Designing a nanobody against a GNAT family acetyltransferase

How can one binder satisfy a surface that mixes greasy side chains, exposed backbone and charged groups? This site, on a GNAT family acetyltransferase from Gammaproteobacteria, places methionines and valines beside glutamines, lysines and glutamates. A nanobody must cover the nonpolar groups while finding partners for the polar groups it takes out of water. All structures and binding effects described here are computed, and none has been measured.

Target sequence: MTPDFTIREAILKDVPAIAVLGRATYKEHFSDIWHNIDSFLDADFTHDAIESCINSPSSHRYLLALKSDVLIGFAKLNINSELKDMGKLCIELQKIYVKKDNVGNNLGSVLLHKVMELALALGSKYVWLDVLKNNVQAQRFYQRHQFSIVDEIPYKTDKYELGMFVMVKMLEK

Starting nanobody sequence: QVQLQESGGGLVQAGGSLRLSCAASGSISDDNTMTWYRQAPGKQREWVATMNSEGDTMYASSVEGRFTLSRDNAKNTVYLQMNSLKPEDTAVYYCNLQQDDGEYWGQGTQVTVSS

A model of the two together, with the target as the first chain:
């Protein structure tokens, strides 16, 4: 019943582990939609990019899931992220990544629950995210957690012109 | 195990009003989210408005100020009051319920706004 992992906010010593897991997880799930995936990864998953976010906790948060001190998943939040017509109390769930070996053990749901708890503690009324239109499994995951599709935006890689759904959850107390 | 039935659609002149109802029956969880979507011919489905179980609402910018959600918990029914209707509001309106066991859709109700 009690999970074998812990959830905590990131600190600077965690930067290398976040970079490694983020790059590996993105390649596992999205390599098919890029010709040159490294060009994307070199923008978002550098040590400097992650360190900058951790040093700016009023704007960004990383929540980590660890099993025996090994990083097995994380979520990245953007604080006061603007969603059209929602105002300053919006929090964006920008990334939620789970190491492949741990997908079937409810880790994604536990991380998402902790995201909601942090968002409430920060005074937010909304959490929003975008998700690829062809990622039906992720869409089902968010829908089970009471996210609603509210918009559709273009997204393109160096290989495909795709679309994304924007999904929103109104937080409850 | 949940059924949704929309009603209240019809033909109305621009500037007019309609009230849509979405009645839910079956195993309704206390923690649910009710959403209205609409789809015009040849267009993608568009989000209109959402209400959570605590009665909080959010609206698409295209309808904010003109449309109002309300709920009658005794009847398990959500209402969409549509005022100041425009021809671009013409669409089939669908209600959607999301709860812990899944997602449910109604069959839709047609709203036609003539100029």
């Amino acid at each position: 019943m009690t999970p074998d992992f812990t959830i905590r906010e990131a600190i600077l010593k965690d930067v290398p582990a976040i970079a490694v897991l983020g790059r590996a997880t993105y390649k596992e799930h999205f390599s098919d939609i890029w010709h040159n995936i490294d060009s994307f990864l070199d923008a978002d998953f550098t040590h400097d990019a992650i360190e900058s976010c951790i040093n700016s906790p009023s704007s960004h948060r990383y929540l980590l899931a660890l099993k025996s001190d090994v990083l097995i998943g994380f979520a990245k939040l953007n604080i006061n992220s603007e969603l059209k017509d929602m105002g300053k109390l919006c929090i964006e769930l920008q990334k939620i990544y789970v190491k492949k070996d741990n997908v079937g053990n409810n880790l994604g749901s536990v991380l998402l629950h902790k995201v909601m708890e942090l968002a409430l503690a920060l005074g937010s009324k909304y959490v929003w995210l975008d998700v690829l239109k062809n990622n039906v499994q992720a869409q089902r995951f968010y829908q089970r957690h009471q996210f609603s599709i509210v918009d559709e935006i273009p997204y393109k890689t160096d290989k495909y012109e795709l679309g994304m759904f924007v999904m929103v959850k109104m937080l409850e107390k | 195990q949940v059924q949704l039935q929309e009603s209240g659609g019809g033909l109305v002149q621009a500037g007019g009003s309609l009230r849509l109802s979405c009645a839910a029956s079956g195993s309704i969880s206390d923690d649910n989210t009710m959403t209205w979507y609409r789809q015009a011919p040849g267009k993608q489905r568009e989000w209109v408005a959402t209400m959570n179980s605590e009665g909080d609402t959010m609206y698409a910018s295209s309808v904010e100020g003109r449309f109002t959600l309300s709920r009658d918990n005794a009847k398990n029914t959500v209402y969409l009051q549509m005022n100041s209707l425009k021809p671009e509001d013409t669409a089939v309106y669908y209600c959607n319920l999301q709860q812990d066991d899944g997602e449910y859709w109604g069959q839709g109700t047609q709203v036609t706004v003539s100029s």

Numbering runs sequentially along each chain and follows no antibody scheme. In the starting model, the binder's CDR1 loop lies near target Gln146 and Ser148, CDR2 covers Met170 and Glu172, and CDR3 reaches Gln143, Phe147 and Ser148. The binder's framework also meets the target, including the strand bearing Ile149 and Val150. Each candidate changes the binder and is compared with the baseline, the best design up to that point.

1. Is serine in place of Asp31, with histidine in place of Thr35, affinity-enhancing, affinity-reducing or affinity-neutral? Prediction: strongly affinity-reducing. Both positions are in CDR1, where Asp31 sits near the like-charged target Glu172 and Thr35 hydrogen-bonds to target Ser148. The candidate cannot be placed reliably on the target. The larger histidine may disrupt the bond to Ser148, but the two effects cannot be separated. The baseline stays.

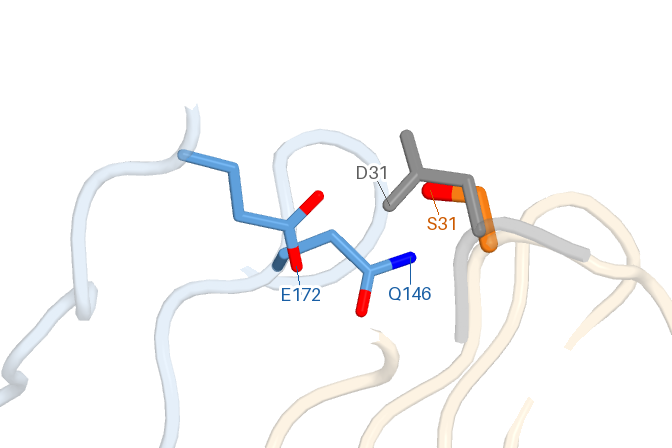
Serine in place of Asp31 near target Gln146 and Glu172, with the old side chain gray, the new one orange and target residues blue. Each close-up shows one of several predicted models, with close polar atoms joined by dashes; the description keeps to bonds found in a majority of the models.

2. Which direction does affinity move with tyrosine in place of Asp31? Prediction: upward. The negative charge near target Glu172 disappears, and the aromatic ring rests against target Gln146. Relief of repulsion and added contact surface probably both help. Tyr31 is carried into the new baseline.

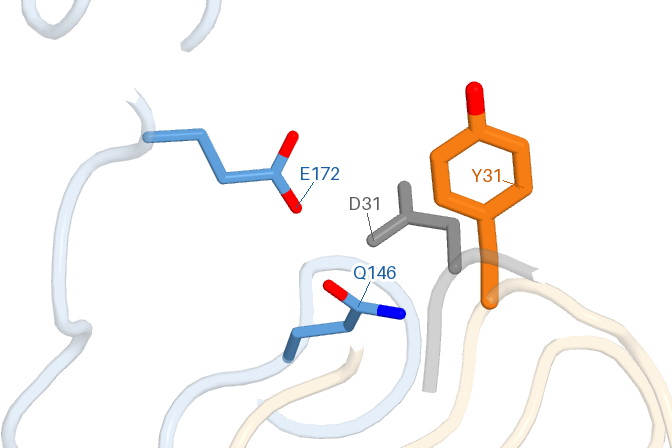
Tyrosine in place of Asp31, with target Gln146 and Glu172.

3. True or false: tyrosine in place of Thr50, with serine in place of Asp100, boosts affinity. Prediction: false; affinity falls sharply. In the baseline, CDR2's Thr50 lies against target Met170, while CDR3's Asp100 only grazes target Arg144. No dependable binding arrangement emerges for the candidate. A large ring may not fit where threonine does, though the serine could also contribute. Neither change is kept.

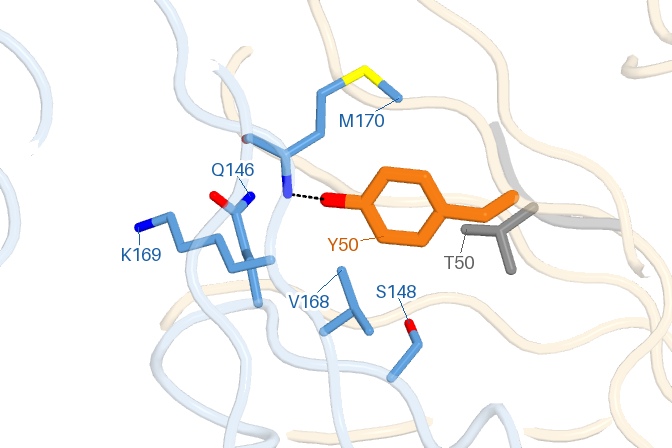
Tyrosine in place of Thr50, with target Ser148, Val168 and Met170.

4. Does the candidate with tryptophan in place of Tyr31 and histidine in place of Asp56 lose affinity? Prediction: yes, a great deal. Tyr31 had been leaning on target Gln146, and CDR2's Asp56 had been at the fringe of target Met170 and Leu171. The modelled complex is now too uncertain to show whether the bulkier ring or the histidine is responsible. The baseline holds.

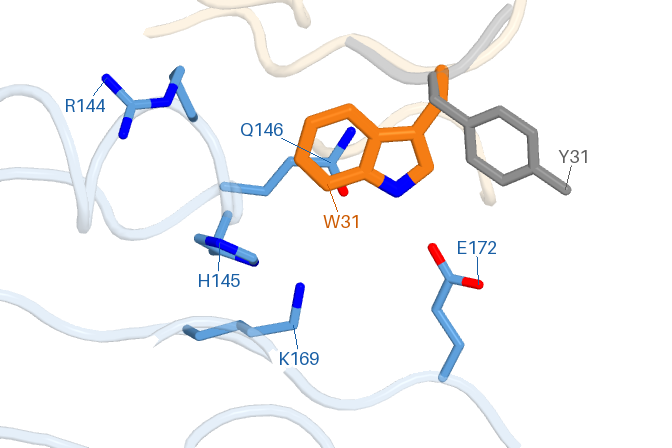
Tryptophan in place of Tyr31, laid onto the earlier design's pose, with target Gln146, Lys169 and Glu172.

5. Does glycine in place of Asn32 leave binding unchanged? Prediction: no, binding drops steeply. This CDR1 asparagine only brushes target Gln146, yet without it the binder finds no convincing position. So slight a contact does not explain the result. Asn32 may help shape the loop, which glycine would make more flexible. Asparagine is retained.

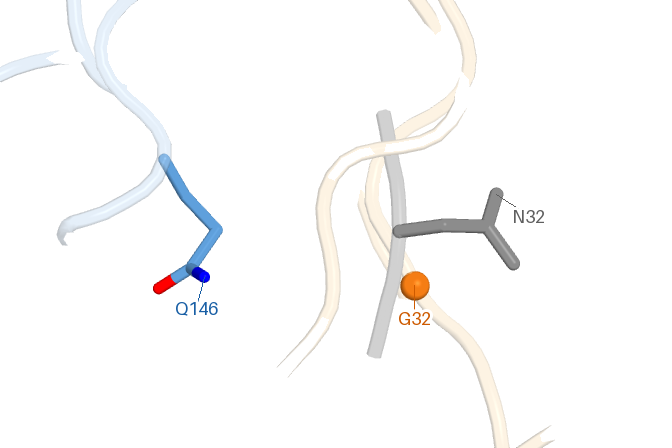
Glycine in place of Asn32, beside target Gln146.

6. How would you categorise valine in place of Thr57, together with glutamine in place of Glu103? Prediction: affinity-enhancing. In CDR2, valine skims target Met170 just as threonine did. In CDR3, glutamine keeps the hydrogen bond to target Gln143 while shedding a charge. Elsewhere, binder Thr33 gains backbone and side-chain hydrogen bonds to target Gln146. Both changes preserve shape and reduce polarity, which may lower the cost of leaving water, but neither can be credited alone. Both join Tyr31 in the new baseline.

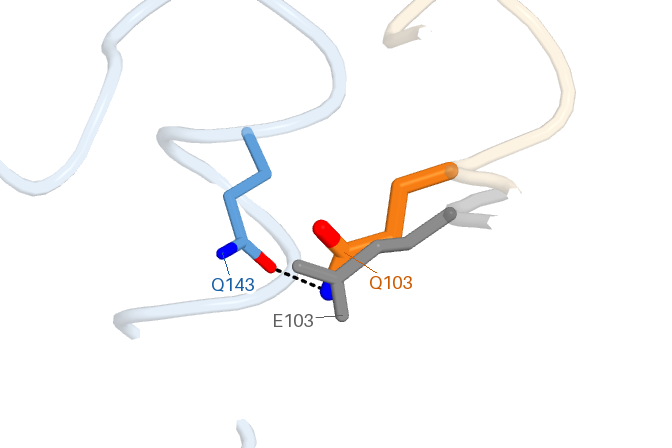
Glutamine in place of Glu103, with target Gln143.

7. Which way does affinity move with tyrosine in place of Asn32 and serine in place of Asn52? Prediction: far downward. Asn32 had a marginal contact with target Gln146, and CDR2's Asn52 lay against target Met170 and Glu172. Neither replacement holds a lasting contact. Binder Tyr31 also loses everything it has in this baseline: contact with target Gln146 and Glu172, and a hydrogen bond to Lys169. Binder Ser53 gains a bond to Gln146, but Asp56 comes close to the like-charged Glu172. The disturbance seems to spread across both loops, and the candidate is dropped.

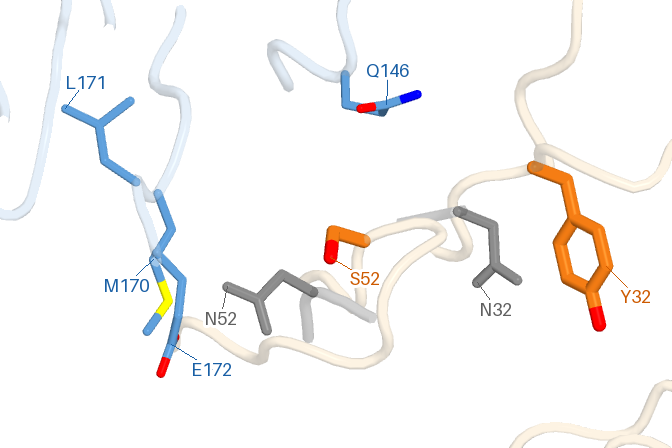
Serine in place of Asn52 and tyrosine in place of Asn32, with target Gln146, Met170 and Glu172.

8. True or false: asparagine in place of Ser53, with tyrosine in place of Met58, raises affinity. Prediction: false; it goes down heavily. In the baseline's CDR2, Ser53 hydrogen-bonds to target Glu172 through both backbone and side chain, while Met58 nestles against target Met86, Val168 and Met170. The candidate has no trustworthy placement. Either larger side chain could spoil a close fit, so the baseline remains.

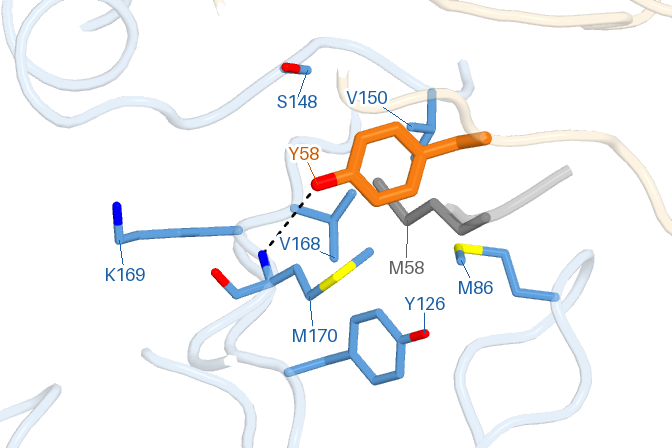
Tyrosine in place of Met58, with target Met86, Tyr126, Val168 and Met170.

9. Is affinity lost with isoleucine in place of Met58? Prediction: yes, it is lost. Isoleucine still meets target Met86 and Met170 and picks up Tyr126, but gives up Val168. A hydrogen bond gained between binder Thr35 and target Ser148 does not make up the difference. Methionine's flexible, unbranched chain probably fits this nonpolar patch better than a branched chain or a ring. Met58 stays.

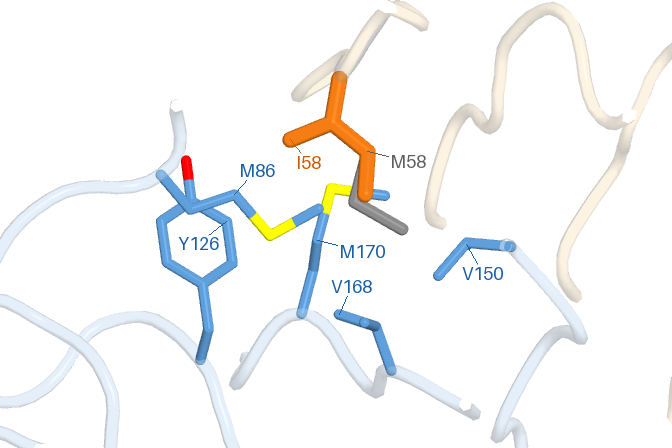
Isoleucine in place of Met58, with target Met86, Tyr126, Val168 and Met170.

10. Is binding unchanged by asparagine in place of Tyr31 and phenylalanine in place of Gln103? Prediction: no, it is much weaker. Asn31 hydrogen-bonds to target Gln146 but lacks tyrosine's contacts with Lys169 and Glu172. Phe103 cannot make glutamine's hydrogen bond to target Gln143 and finds no stable partner. Binder Thr33 loses its backbone bond to Gln146, Thr50 leaves target Met170, and Ser53 loses its side-chain bond to Glu172. The whole interface appears to loosen, and neither change goes forward.

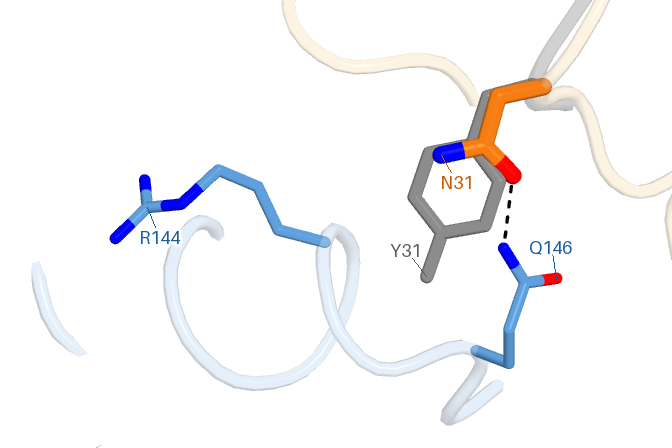
Asparagine in place of Tyr31, with the old binder laid onto the new pose, near target Arg144 and Gln146.

11. Is aspartate in place of Tyr31, with arginine in place of Gln103, affinity-enhancing, affinity-reducing or affinity-neutral? Prediction: affinity-reducing. Arg103 trades the bond to target Gln143 for a salt bridge with Glu152 and contact with Ile149 and Phe165, while Asp31 keeps none of tyrosine's contacts. The binder shifts, bringing its Glu54 against target Gln146 and gaining a backbone bond between its Ser61 and target Asp85. However, Thr33 lets go of Gln146 and Thr50 parts from Met170. The new contacts apparently fail to repay these losses, so the baseline stands.

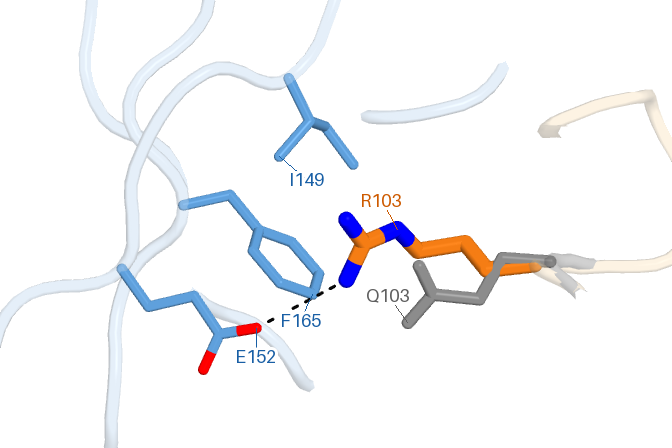
Arginine in place of Gln103, with the old binder laid onto the new pose, near target Ile149, Glu152 and Phe165.

12. Where does affinity go with leucine in place of Asp100? Prediction: essentially nowhere; it stays put. Both side chains make only glancing contact with target Arg144 and Gln146. This CDR3 position is probably too peripheral for charge or greasiness to matter much. The baseline keeps Asp100.

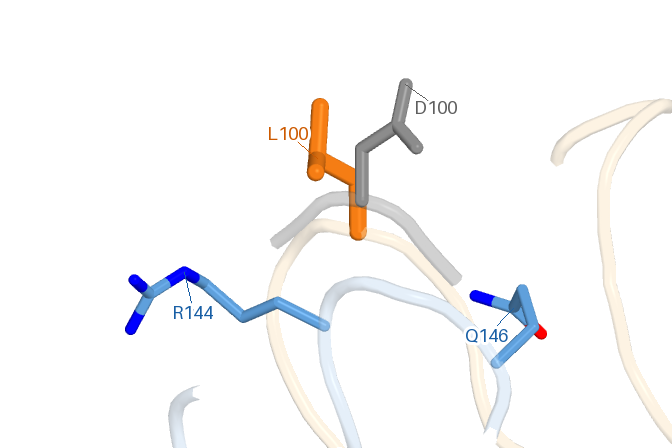
Leucine in place of Asp100, with target Arg144 and Gln146.

13. True or false: isoleucine in place of Thr33, with threonine in place of Ser53, improves affinity. Prediction: false; it declines greatly. Ile33, lacking a hydroxyl, abandons the hydrogen bonds to target Gln146 and settles against Ser148. Thr53 bonds to Gln146 instead of target Glu172. The binder moves, with its Tyr37, Trp47 and Gln98 gaining contact with target Val150, Asp85 and Ile149 respectively, while Tyr31 loses its partners. The original small hydroxyl residues may hold the loops in register, though their roles are not separated here. Both are retained.

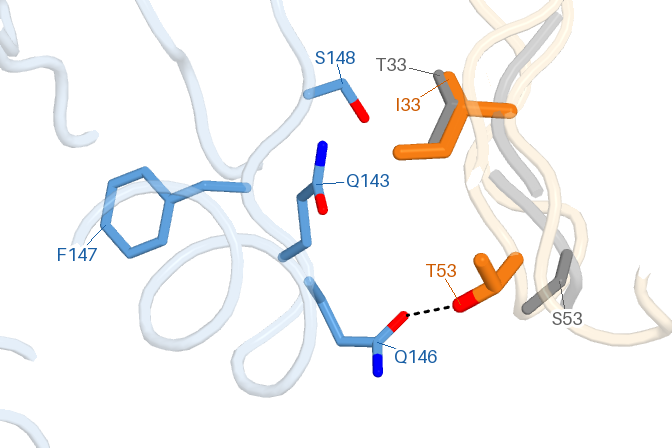
Isoleucine in place of Thr33 and threonine in place of Ser53, with the old binder laid onto the new pose, near target Gln146 and Ser148.

14. Does the candidate with histidine in place of Tyr31 and threonine in place of Asn52 lose affinity? Prediction: yes, by a wide margin. The original residues flank target Glu172, with Tyr31 also reaching Gln146 and Lys169, and Asn52 touching Met170. The candidate's position on the target is unresolved. A shorter ring and a branched side chain might each disturb this arrangement, but the cause is uncertain. The baseline is kept.

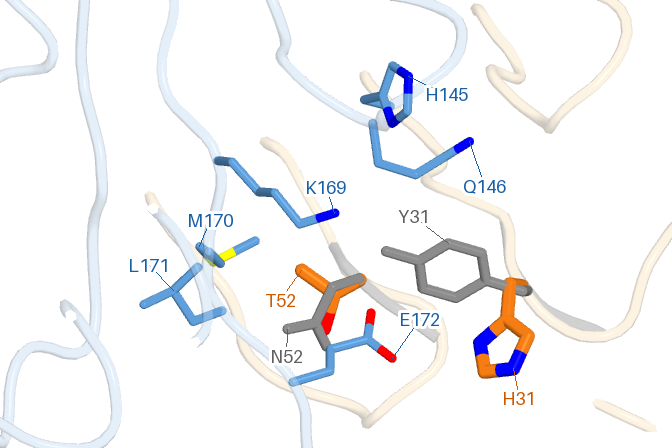
Histidine in place of Tyr31 and threonine in place of Asn52, laid onto the earlier design's pose, with target Gln146, Lys169, Met170 and Glu172.

15. Does glutamine in place of Glu54 leave binding unchanged? Prediction: yes, about unchanged. This CDR2 residue still lies against target Glu172, now without a like charge, but loses its hydrogen bond to the backbone of target Lys173. The benefit and the cost may roughly cancel. Glu54 remains.

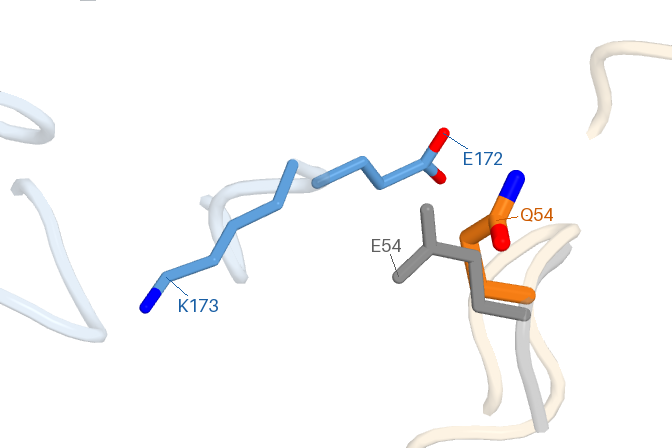
Glutamine in place of Glu54, with target Glu172 and Lys173.

The best design overall is candidate 6, carrying tyrosine in place of Asp31, valine in place of Thr57 and glutamine in place of Glu103. It is predicted to bind far better than the starting nanobody, with moderate confidence in the modelled interface.

Final nanobody sequence: QVQLQESGGGLVQAGGSLRLSCAASGSISDYNTMTWYRQAPGKQREWVATMNSEGDVMYASSVEGRFTLSRDNAKNTVYLQMNSLKPEDTAVYYCNLQQDDGQYWGQGTQVTVSS

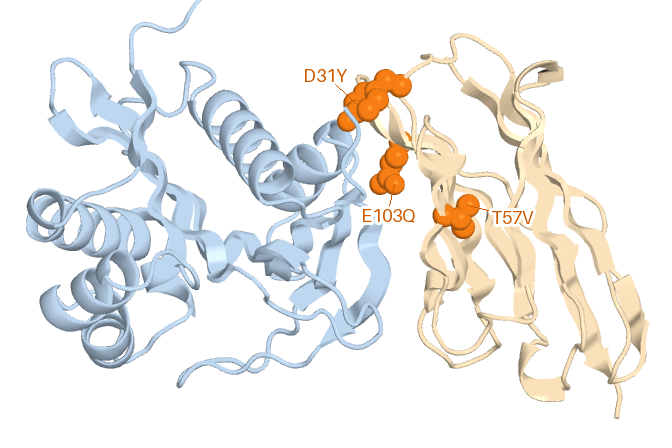
The whole final complex, with the target pale blue, the binder pale orange and side chains that differ from the start shown as orange spheres.

What does this target want from a binder? The predictions favor tyrosine at binder position 31, spanning target Gln146, Lys169 and Glu172, and flexible methionine at 58, covering target Met86, Val168 and Met170. They favor keeping Asn32, perhaps for loop shape. On evidence from paired changes only, they also favor small hydroxyl residues at 33 and 53 to bond with target Gln146 and Glu172, compact Thr50 and Asn52 against Met170, and Val57 together with a neutral Gln103 that bonds to Gln143. Binder Tyr37, Trp47 and Gln98 support the modelled interface along target residues 147 to 150, but are never varied.

The predictions argue against aspartate at 31, glycine at 32 and branching at 58 and, less directly, against extra bulk at the CDR2 positions that fit closely. Glutamine at 54 and leucine at 100 make little predicted difference. A new salt bridge or nonpolar contact is not favored when it comes with the loss of the existing hold on target Gln146, Met170 or Glu172.